# Antibody recognition of a YdeI/OmpD-associated protein

The target is a bacterial YdeI/OmpD-associated family protein.

Target sequence: MASTNRRDKNGRLKRKPVEMTPDIKQALESAGLRADFDHRPPHQRNEYVAWVTRADHPDIRAKRLNQMLDELGKGGLYMRADDPASRK

Starting antibody Fv, numbered sequentially along each chain: VH: EVQLVQSGAEVKKPGESLKISCKGSGYRFTIFVIGWVRQMPGKGLEWMGIINVVLSSTRYSPSFQGQVTISADKSITTAYLQWSSLKASDTAMYYCARYSGNNKGGYWGQGTLVTVSS VL: DIVMTQTPLSSPVTLGQPASISCRSSQSLLDSDGDTLLSWLQQRPGQPPRLLIYDASKRASGVPDRFSGSGAGTDFTLKISRVEAEDVGVYYCMQLYKSPYTFGGGTKVEIK

In silico complex, binder last:
Amino acid sequence: MASTNRRDKNGRLKRKPVEMTPDIKQALESAGLRADFDHRPPHQRNEYVAWVTRADHPDIRAKRLNQMLDELGKGGLYMRADDPASRK
Amino acid sequence: EVQLVQSGAEVKKPGESLKISCKGSGYRFTIFVIGWVRQMPGKGLEWMGIINVVLSSTRYSPSFQGQVTISADKSITTAYLQWSSLKASDTAMYYCARYSGNNKGGYWGQGTLVTVSS
Amino acid sequence: DIVMTQTPLSSPVTLGQPASISCRSSQSLLDSDGDTLLSWLQQRPGQPPRLLIYDASKRASGVPDRFSGSGAGTDFTLKISRVEAEDVGVYYCMQLYKSPYTFGGGTKVEIK
Repeated sequence: MASTNRRDKNGRLKRKPVEMTPDIKQALESAGLRADFDHRPPHQRNEYVAWVTRADHPDIRAKRLNQMLDELGKGGLYMRADDPASRK
Repeated sequence: EVQLVQSGAEVKKPGESLKISCKGSGYRFTIFVIGWVRQMPGKGLEWMGIINVVLSSTRYSPSFQGQVTISADKSITTAYLQWSSLKASDTAMYYCARYSGNNKGGYWGQGTLVTVSS
Repeated sequence: DIVMTQTPLSSPVTLGQPASISCRSSQSLLDSDGDTLLSWLQQRPGQPPRLLIYDASKRASGVPDRFSGSGAGTDFTLKISRVEAEDVGVYYCMQLYKSPYTFGGGTKVEIK
């Protein structure tokens, strides 16, 4: 079969997209930032969700979630780096 | 600019209730966590707890659990700290602080002095 | 709870000379992203705390470059390269790795 693009350009297995968890979904909607999230490129959306969900404990998870929301709200930022494409 | 403005100083008697406020400005597009910090006269800083408004969650220091209530009103971007029954030992300066991604713990209110005396 | 231990308690310094403040945590403040969740705060007399340093070594906006932070894991240092009169106050380290968030006991910097 039929599996294509399972490996990146370096031959390593691609990480499966991480499904949005209920808390991330609720937070995006409650903050009014769901559209901002959906307009990000697929790799940014996947990395934000993966990053929040792989937090070591609940305090770190909450910080990561709040950082994502802050970057979406401000625009022009992705994972603490400049992101010109999302500037508002 | 982000600012946190706290309600004014309070002089109270033991047994009275009190609710003090911390209003943020410049943040309709910014999601935040608001913490409360006590500083007893001549002493260091003590973390009391936080409220994460977007997650509707509150965490307390064990020393303050059951002693105070932290709440918020998202519609006016205001956090609250309240006591149902003040004690003389609650006499202190109370600060609110906003935590954000790039400036972790970086915005502080001006403080609210609470004096509780018989 | 993460215990934060600051030394010295008091640091009298000749104007224009360096000051160095130490902070030790009872456990690592490093998260899996490589962030070290330690902040340094300054409290001038009669004023609220002000953020100086976050992530152990990054200066907050508007903080002069005479302030620097270093360290990783559990041992951290705040340095003031040349102390000015406006630097008088109490300095606190604070961990934001795990609640309850905790402060060091403070270090008073004063001009002698």

All structures and binding effects described here come from computation, not measurement.

## The light-chain loops and heavy-chain CDR-H2

The first variant combines light-chain L37S and L96M. In the parent, meaning the best design so far, L37 packs against target K63 and the backbone of L96 hydrogen-bonds to it. With these mutations, predicted binding worsens. The antibody docks differently, with S37 grazing target E29 and M96 grazing target E29 and S30. Lost support for the lysine may be responsible, and the parent is kept.

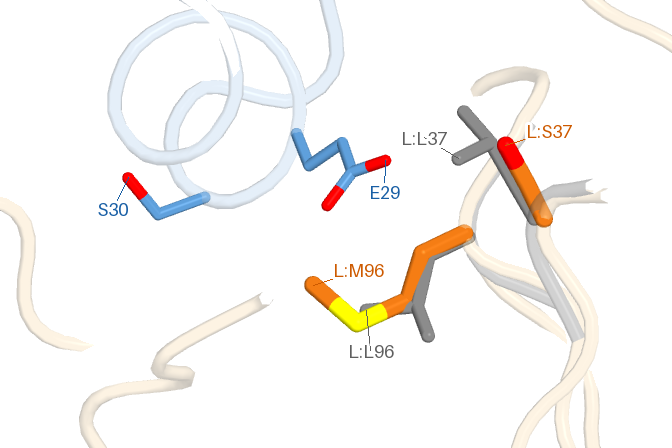
Light-chain L37S and L96M near target E29 and S30, with the parent laid onto the new pose, old side chains gray, new ones orange and target residues blue. These views use one predicted model apiece and draw its polar contacts as dashes; the discussion ignores those that don't recur across predictions.

Heavy-chain L55V shortens a side chain that rests on target L65. In sum, the prediction is a neutral change, and the parent stays. V55 lies against target N66 in a different pose, so the tie need not mean that valine does the same job as leucine.

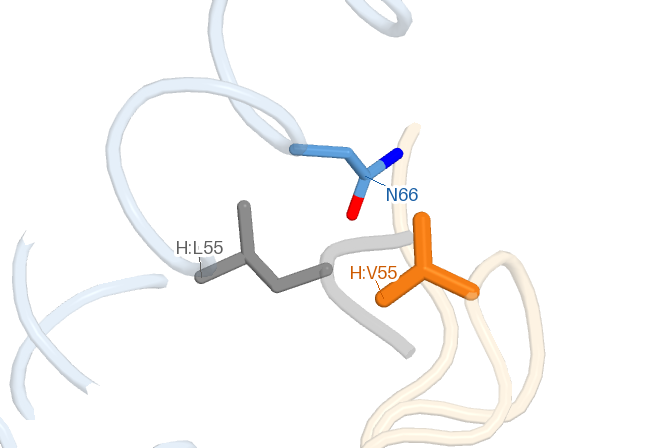
Heavy-chain L55V near target N66, with the parent laid onto the new pose.

Light-chain L37D puts a carboxylate in place of the leucine touching target K63. Against the parent, it is predicted to lose heavily on binding. The pose changes, leaving D37 near the like charge of target E29. An acid might seem a natural partner for lysine, but much of lysine is hydrocarbon, which leucine probably suits better.

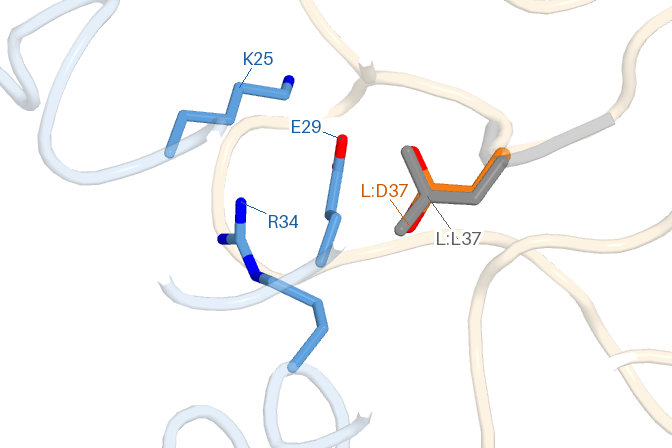
Light-chain L37D near target K25, E29 and R34, with the parent laid onto the new pose.

Light-chain L96M, now alone, alters the residue whose backbone bonds to target K63. Predicted binding holds, and the mutation is not retained. M96 makes no lasting target contact, and heavy-chain N52 loses its bond to target N66. In possible compensation, heavy-chain L55 reaches target A27 and heavy-chain N102 engages target Q67 and D70. The tie points to L37S as the likelier liability in the first variant.

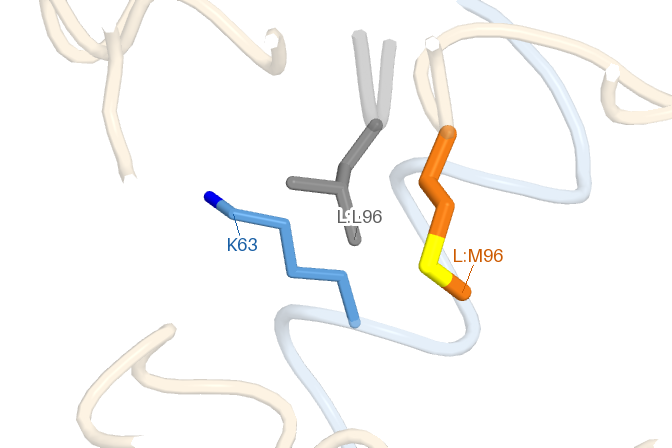
Light-chain L96M with target K63.

Light-chain S32T and L37I change a serine hydrogen-bonded to target R64 and the leucine on target K63. The pair amounts to a predicted setback. T32 keeps the bond and adds packing against target D56, while I37 still touches the lysine. These contacts do not explain the loss.

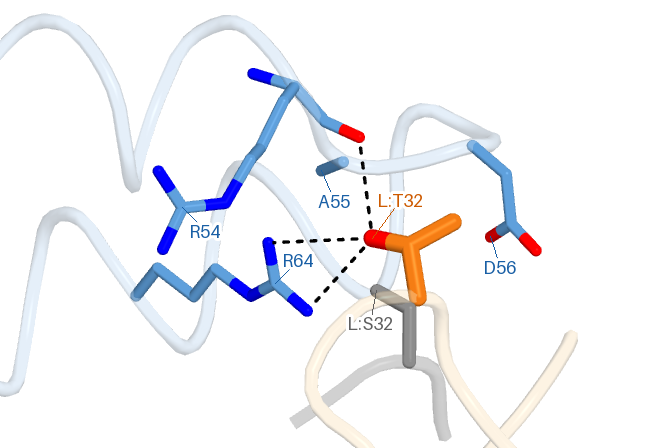
Light-chain S32T with target R54, A55, D56 and R64.

Heavy-chain V33G removes a side chain that only brushes target N66, while light-chain D31N neutralizes a salt-bridge partner of target R64. The variant is expected to tie with the parent, which remains in place. In an altered pose, G33 skims target S30 and N31 packs against target R34. Because the antibody has moved, the tie says little about the value of the original salt bridge.

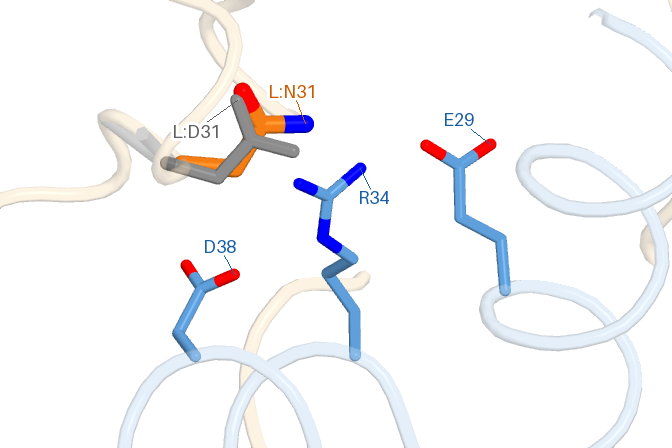
Light-chain D31N near target E29, R34 and D38, with the parent laid onto the new pose.

## Around target residues 57 to 66

Heavy-chain R59N and light-chain K98L remove two positive charges, the first paired with target D59 and the second on a side chain lying against target H57. Modelled binding holds, and neither is carried forward. N59 hardly reaches target D59, while L98 preserves the histidine contact. A new salt bridge from light-chain D33 to target K63 may offset the one lost.

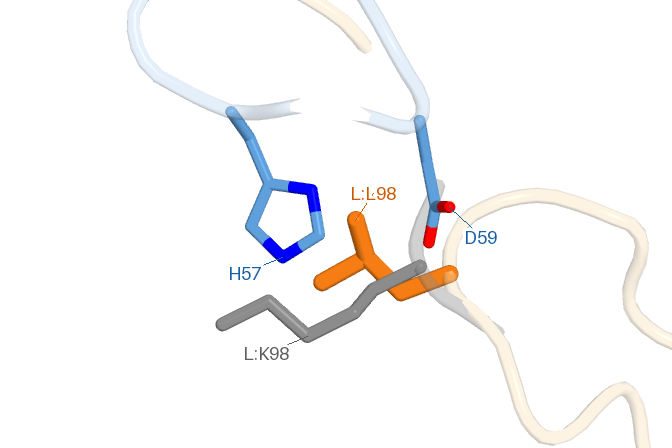
Light-chain K98L with target H57 and D59.

Heavy-chain N52Y replaces an amide hydrogen-bonded to target N66 with an aromatic ring. The computed result is neutral, so the parent is unchanged. Y52 packs against target A62, and the light-chain aspartates gain contacts with target I60 and K63. These gains appear roughly to balance the missing hydrogen bond.

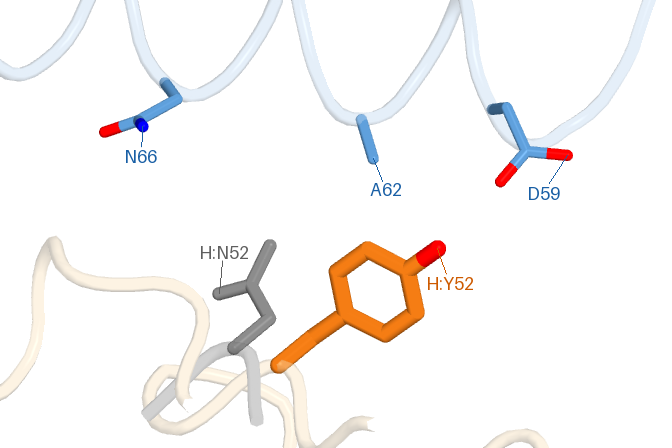
Heavy-chain N52Y with target D59, A62 and N66.

Heavy-chain N52D and light-chain D31P alter the partners of target N66 and R64, respectively. Compared with the parent, the variant is predicted to lose by a wide margin. No reliable pose emerges, so new contacts cannot be assigned. Proline may distort its loop, and aspartate may be costly to bury, but the two effects cannot be separated.

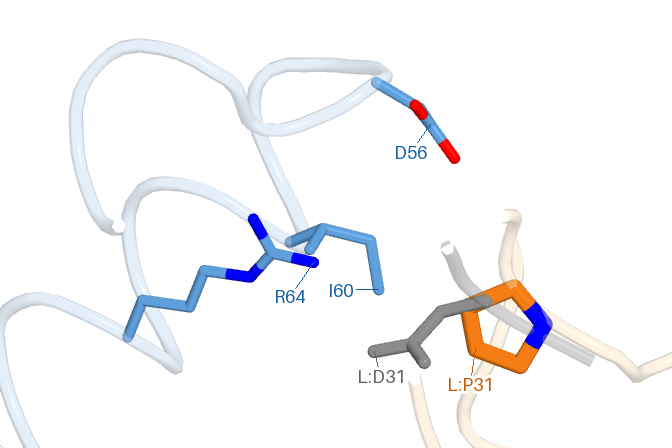
Light-chain D31P laid onto the parent's pose, with target D56, I60 and R64.

Heavy-chain N52L changes the same partner of target N66, this time alongside light-chain Y97R, which replaces a ring resting on target H57 and I60. Predicted binding worsens. The antibody settles differently, with L52 against target L69 and R97 in a salt bridge with target D38. The new ion pair apparently does not repay the loss of the original arrangement.

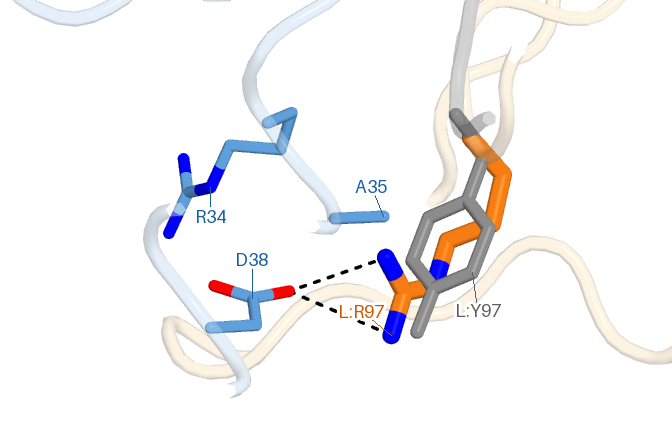
Light-chain Y97R near target R34, A35 and D38, with the parent laid onto the new pose.

Heavy-chain V33F comes with light-chain S32H and S99T. In the parent, V33 scarcely meets target N66, S32 bonds to target R64, and S99 bonds to target D59 through both backbone and side chain. Together they give a predicted improvement, and this variant becomes the parent.

F33 now packs against target A62 and N66, H32 only grazes target D56 and R64, and T99 adds packing to its bonds with target D59. Target N66 also trades its bond to heavy-chain N52 for a backbone hydrogen bond with heavy-chain G101. A ring filling the space over a small alanine is a plausible benefit, although no single mutation can be credited.

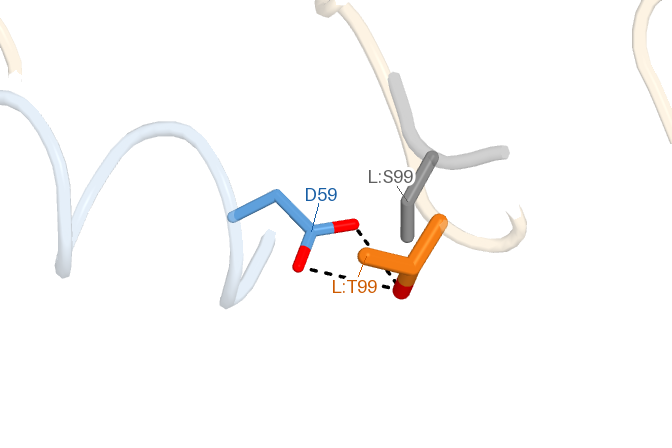
Light-chain S99T with target D59.

## The heavy-chain loops over the target helices

Heavy-chain T30V and F32Y change two residues with no persistent target contact. The pair is predicted to beat the parent on binding, and both are carried forward. V30 packs against target A31, and Y32 hydrogen-bonds to target D70, which gives up a bond to heavy-chain N102. Either match could contribute, since a methyl replaces a hydroxyl beside an alanine and a hydroxyl appears beside a carboxylate.

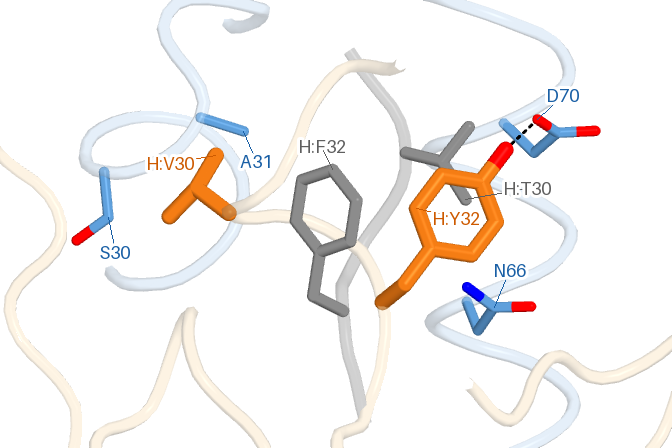
Heavy-chain T30V and F32Y near target S30, A31, N66 and D70, with the parent laid onto the new pose.

Heavy-chain N52F replaces an asparagine that by now makes only glancing contact with target A62. Predicted binding improves, and the variant becomes the parent. F52 spreads across target A62, L65 and N66, although heavy-chain V54 loses touch with target L69. The ring probably helps by covering adjacent turns of the helix. Tyrosine merely tied here, but in an earlier parent that lacked heavy-chain F33 and still had an N52 hydrogen bond to lose, so the surroundings may matter as much as the choice of ring.

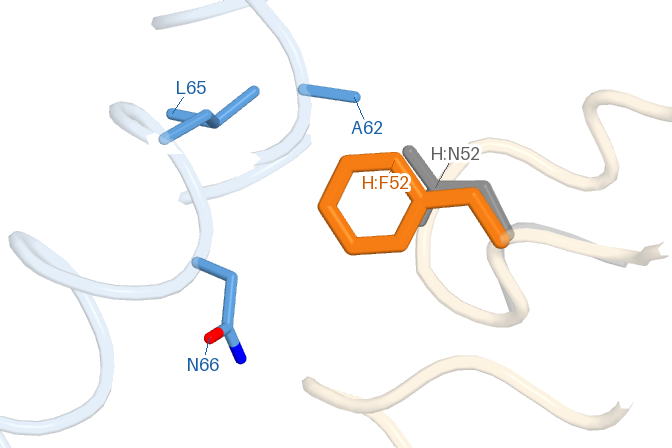
Heavy-chain N52F with target A62, L65 and N66.

## CDR-L3 and the first loop of each chain

Light-chain T99S restores serine where threonine both bonds to and packs against target D59. The predicted effect is neutral, and threonine stays. S99 retains both hydrogen bonds, while light-chain Y101 picks up packing and a hydrogen bond with the same aspartate. The extra methyl seems dispensable, which suggests that S99T was not the main source of the earlier gain.

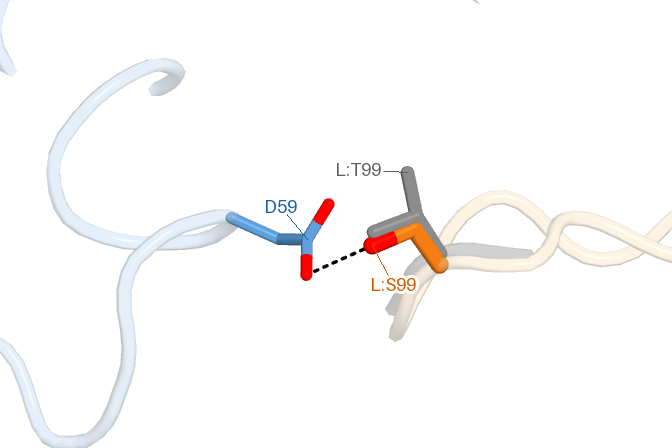
Light-chain T99S with target D59.

Heavy-chain I31Y is paired with light-chain Y97N. I31 packs against target L69 and D70 and makes a backbone hydrogen bond to target N66, while Y97 now only skirts target D59 and I60. Against the parent, the variant is expected to lose on binding. Y31 keeps the backbone bond and touches target A31, L33, L69 and G73, and N97 remains peripheral. The contacts offer no clear cause, and either mutation could be responsible.

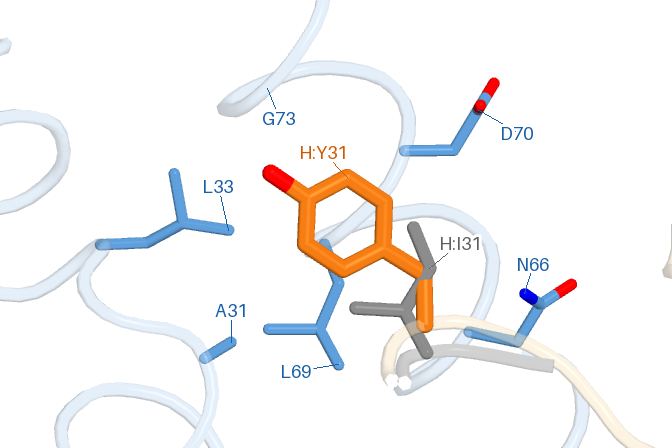
Heavy-chain I31Y with target A31, L33, N66, L69, D70 and G73.

Heavy-chain V30F and I31Y, with light-chain H32W, enlarge three side chains. In this parent, V30 touches target A31, I31 lies on target L69 and D70, and H32 hydrogen-bonds to target D56. Predicted binding worsens sharply. The complex cannot be placed with confidence, so crowding by the added rings is only a possible explanation.

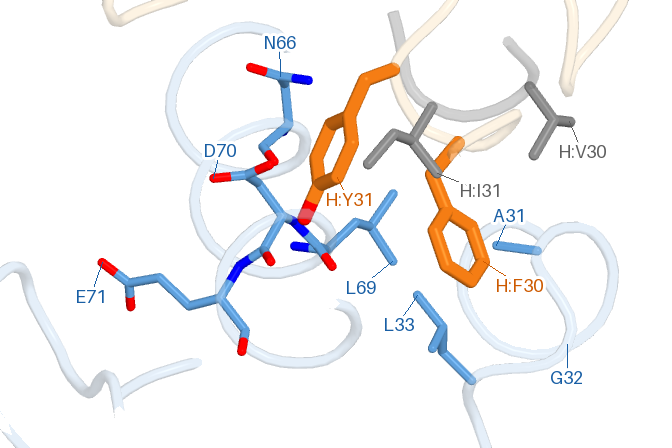
Heavy-chain I31Y and V30F laid onto the parent's pose, with target residues including A31, L33, N66, L69 and D70.

Heavy-chain R28K and F33N accompany light-chain D33I. R28 sits near the like charge of target K88, and F33 covers target A62 and N66. Light-chain D33 packs against and hydrogen-bonds to target W51 while forming salt bridges with target K63 and R64. Overall, the prediction is a large setback. No dependable pose is found. Losing the ring or the well-connected carboxylate seems a likelier cause than exchanging one basic residue for another, though none is tested alone.

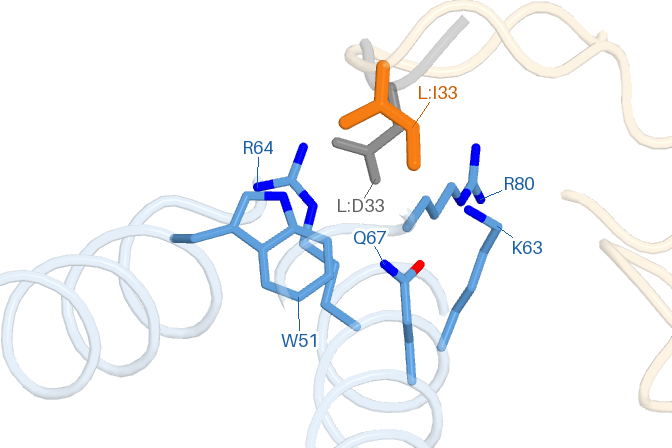
Light-chain D33I laid onto the parent's pose, with target W51, K63, R64, Q67 and R80.

Light-chain H32K places a positive charge where histidine hydrogen-bonds to target D56. It is predicted to tie with the parent and is not adopted. K32 forms a salt bridge with the same aspartate, but the attraction may be offset by the cost of shedding water and ordering a flexible side chain.

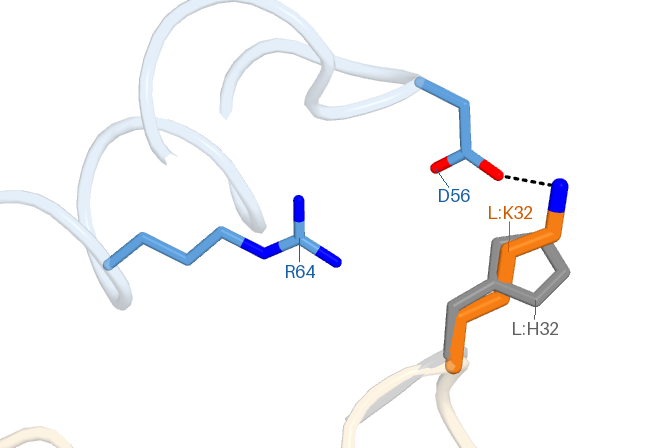
Light-chain H32K with target D56 and R64.

## The interface as a whole

The best design is the parent established by heavy-chain N52F, and its predicted binding is far better than that of the start. It carries heavy-chain T30V, F32Y, V33F and N52F, together with light-chain S32H and S99T.

Its sequence: VH: EVQLVQSGAEVKKPGESLKISCKGSGYRFVIYFIGWVRQMPGKGLEWMGIIFVVLSSTRYSPSFQGQVTISADKSITTAYLQWSSLKASDTAMYYCARYSGNNKGGYWGQGTLVTVSS VL: DIVMTQTPLSSPVTLGQPASISCRSSQSLLDHDGDTLLSWLQQRPGQPPRLLIYDASKRASGVPDRFSGSGAGTDFTLKISRVEAEDVGVYYCMQLYKTPYTFGGGTKVEIK

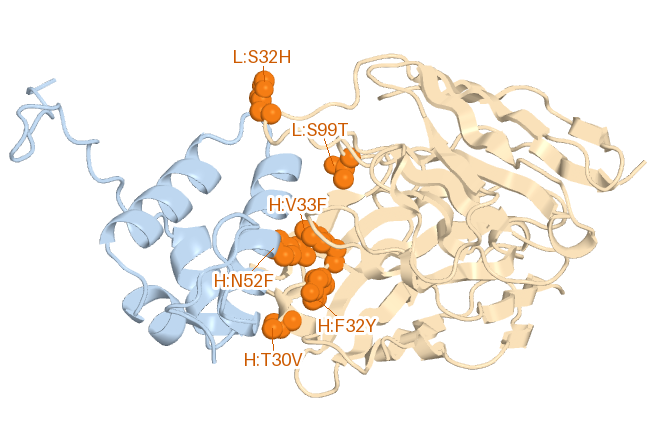
The whole final complex, with the target pale blue, the antibody pale orange and side chains that differ from the start as orange spheres.

On the heavy-chain side, the predictions favor a mostly nonpolar surface over the target helices. Phenylalanines at heavy-chain 33 and 52 cover the patch formed by target A62, L65 and N66, and F52 is the only one shown to help as a single mutation. Aliphatic residues at heavy-chain 30, 31, 54 and 55 surround them, meeting target A27, A31 and L69. Heavy-chain Y32 supplies a hydroxyl for target D70.

On the light-chain side, they favor acids facing the target's basic residues. Aspartates at light-chain 31, 33 and 35 together engage target K63, R64 and R80, while light-chain L37 gives the lysine a nonpolar support. Target D59 takes a small hydroxyl residue, serine or threonine, at light-chain 99, and target D56 accepts histidine or lysine at light-chain 32.

The predictions argue most directly against aspartate at light-chain 37, and serine and isoleucine there also appear only in losing variants. Tyrosine at heavy-chain 31, proline at light-chain 31, replacement of light-chain Y97, and joint removal of heavy-chain F33 and light-chain D33 are likewise best avoided, though that evidence comes from combined mutations. Added bulk looks most useful where a side chain falls short of the target, and riskier where it is already well packed.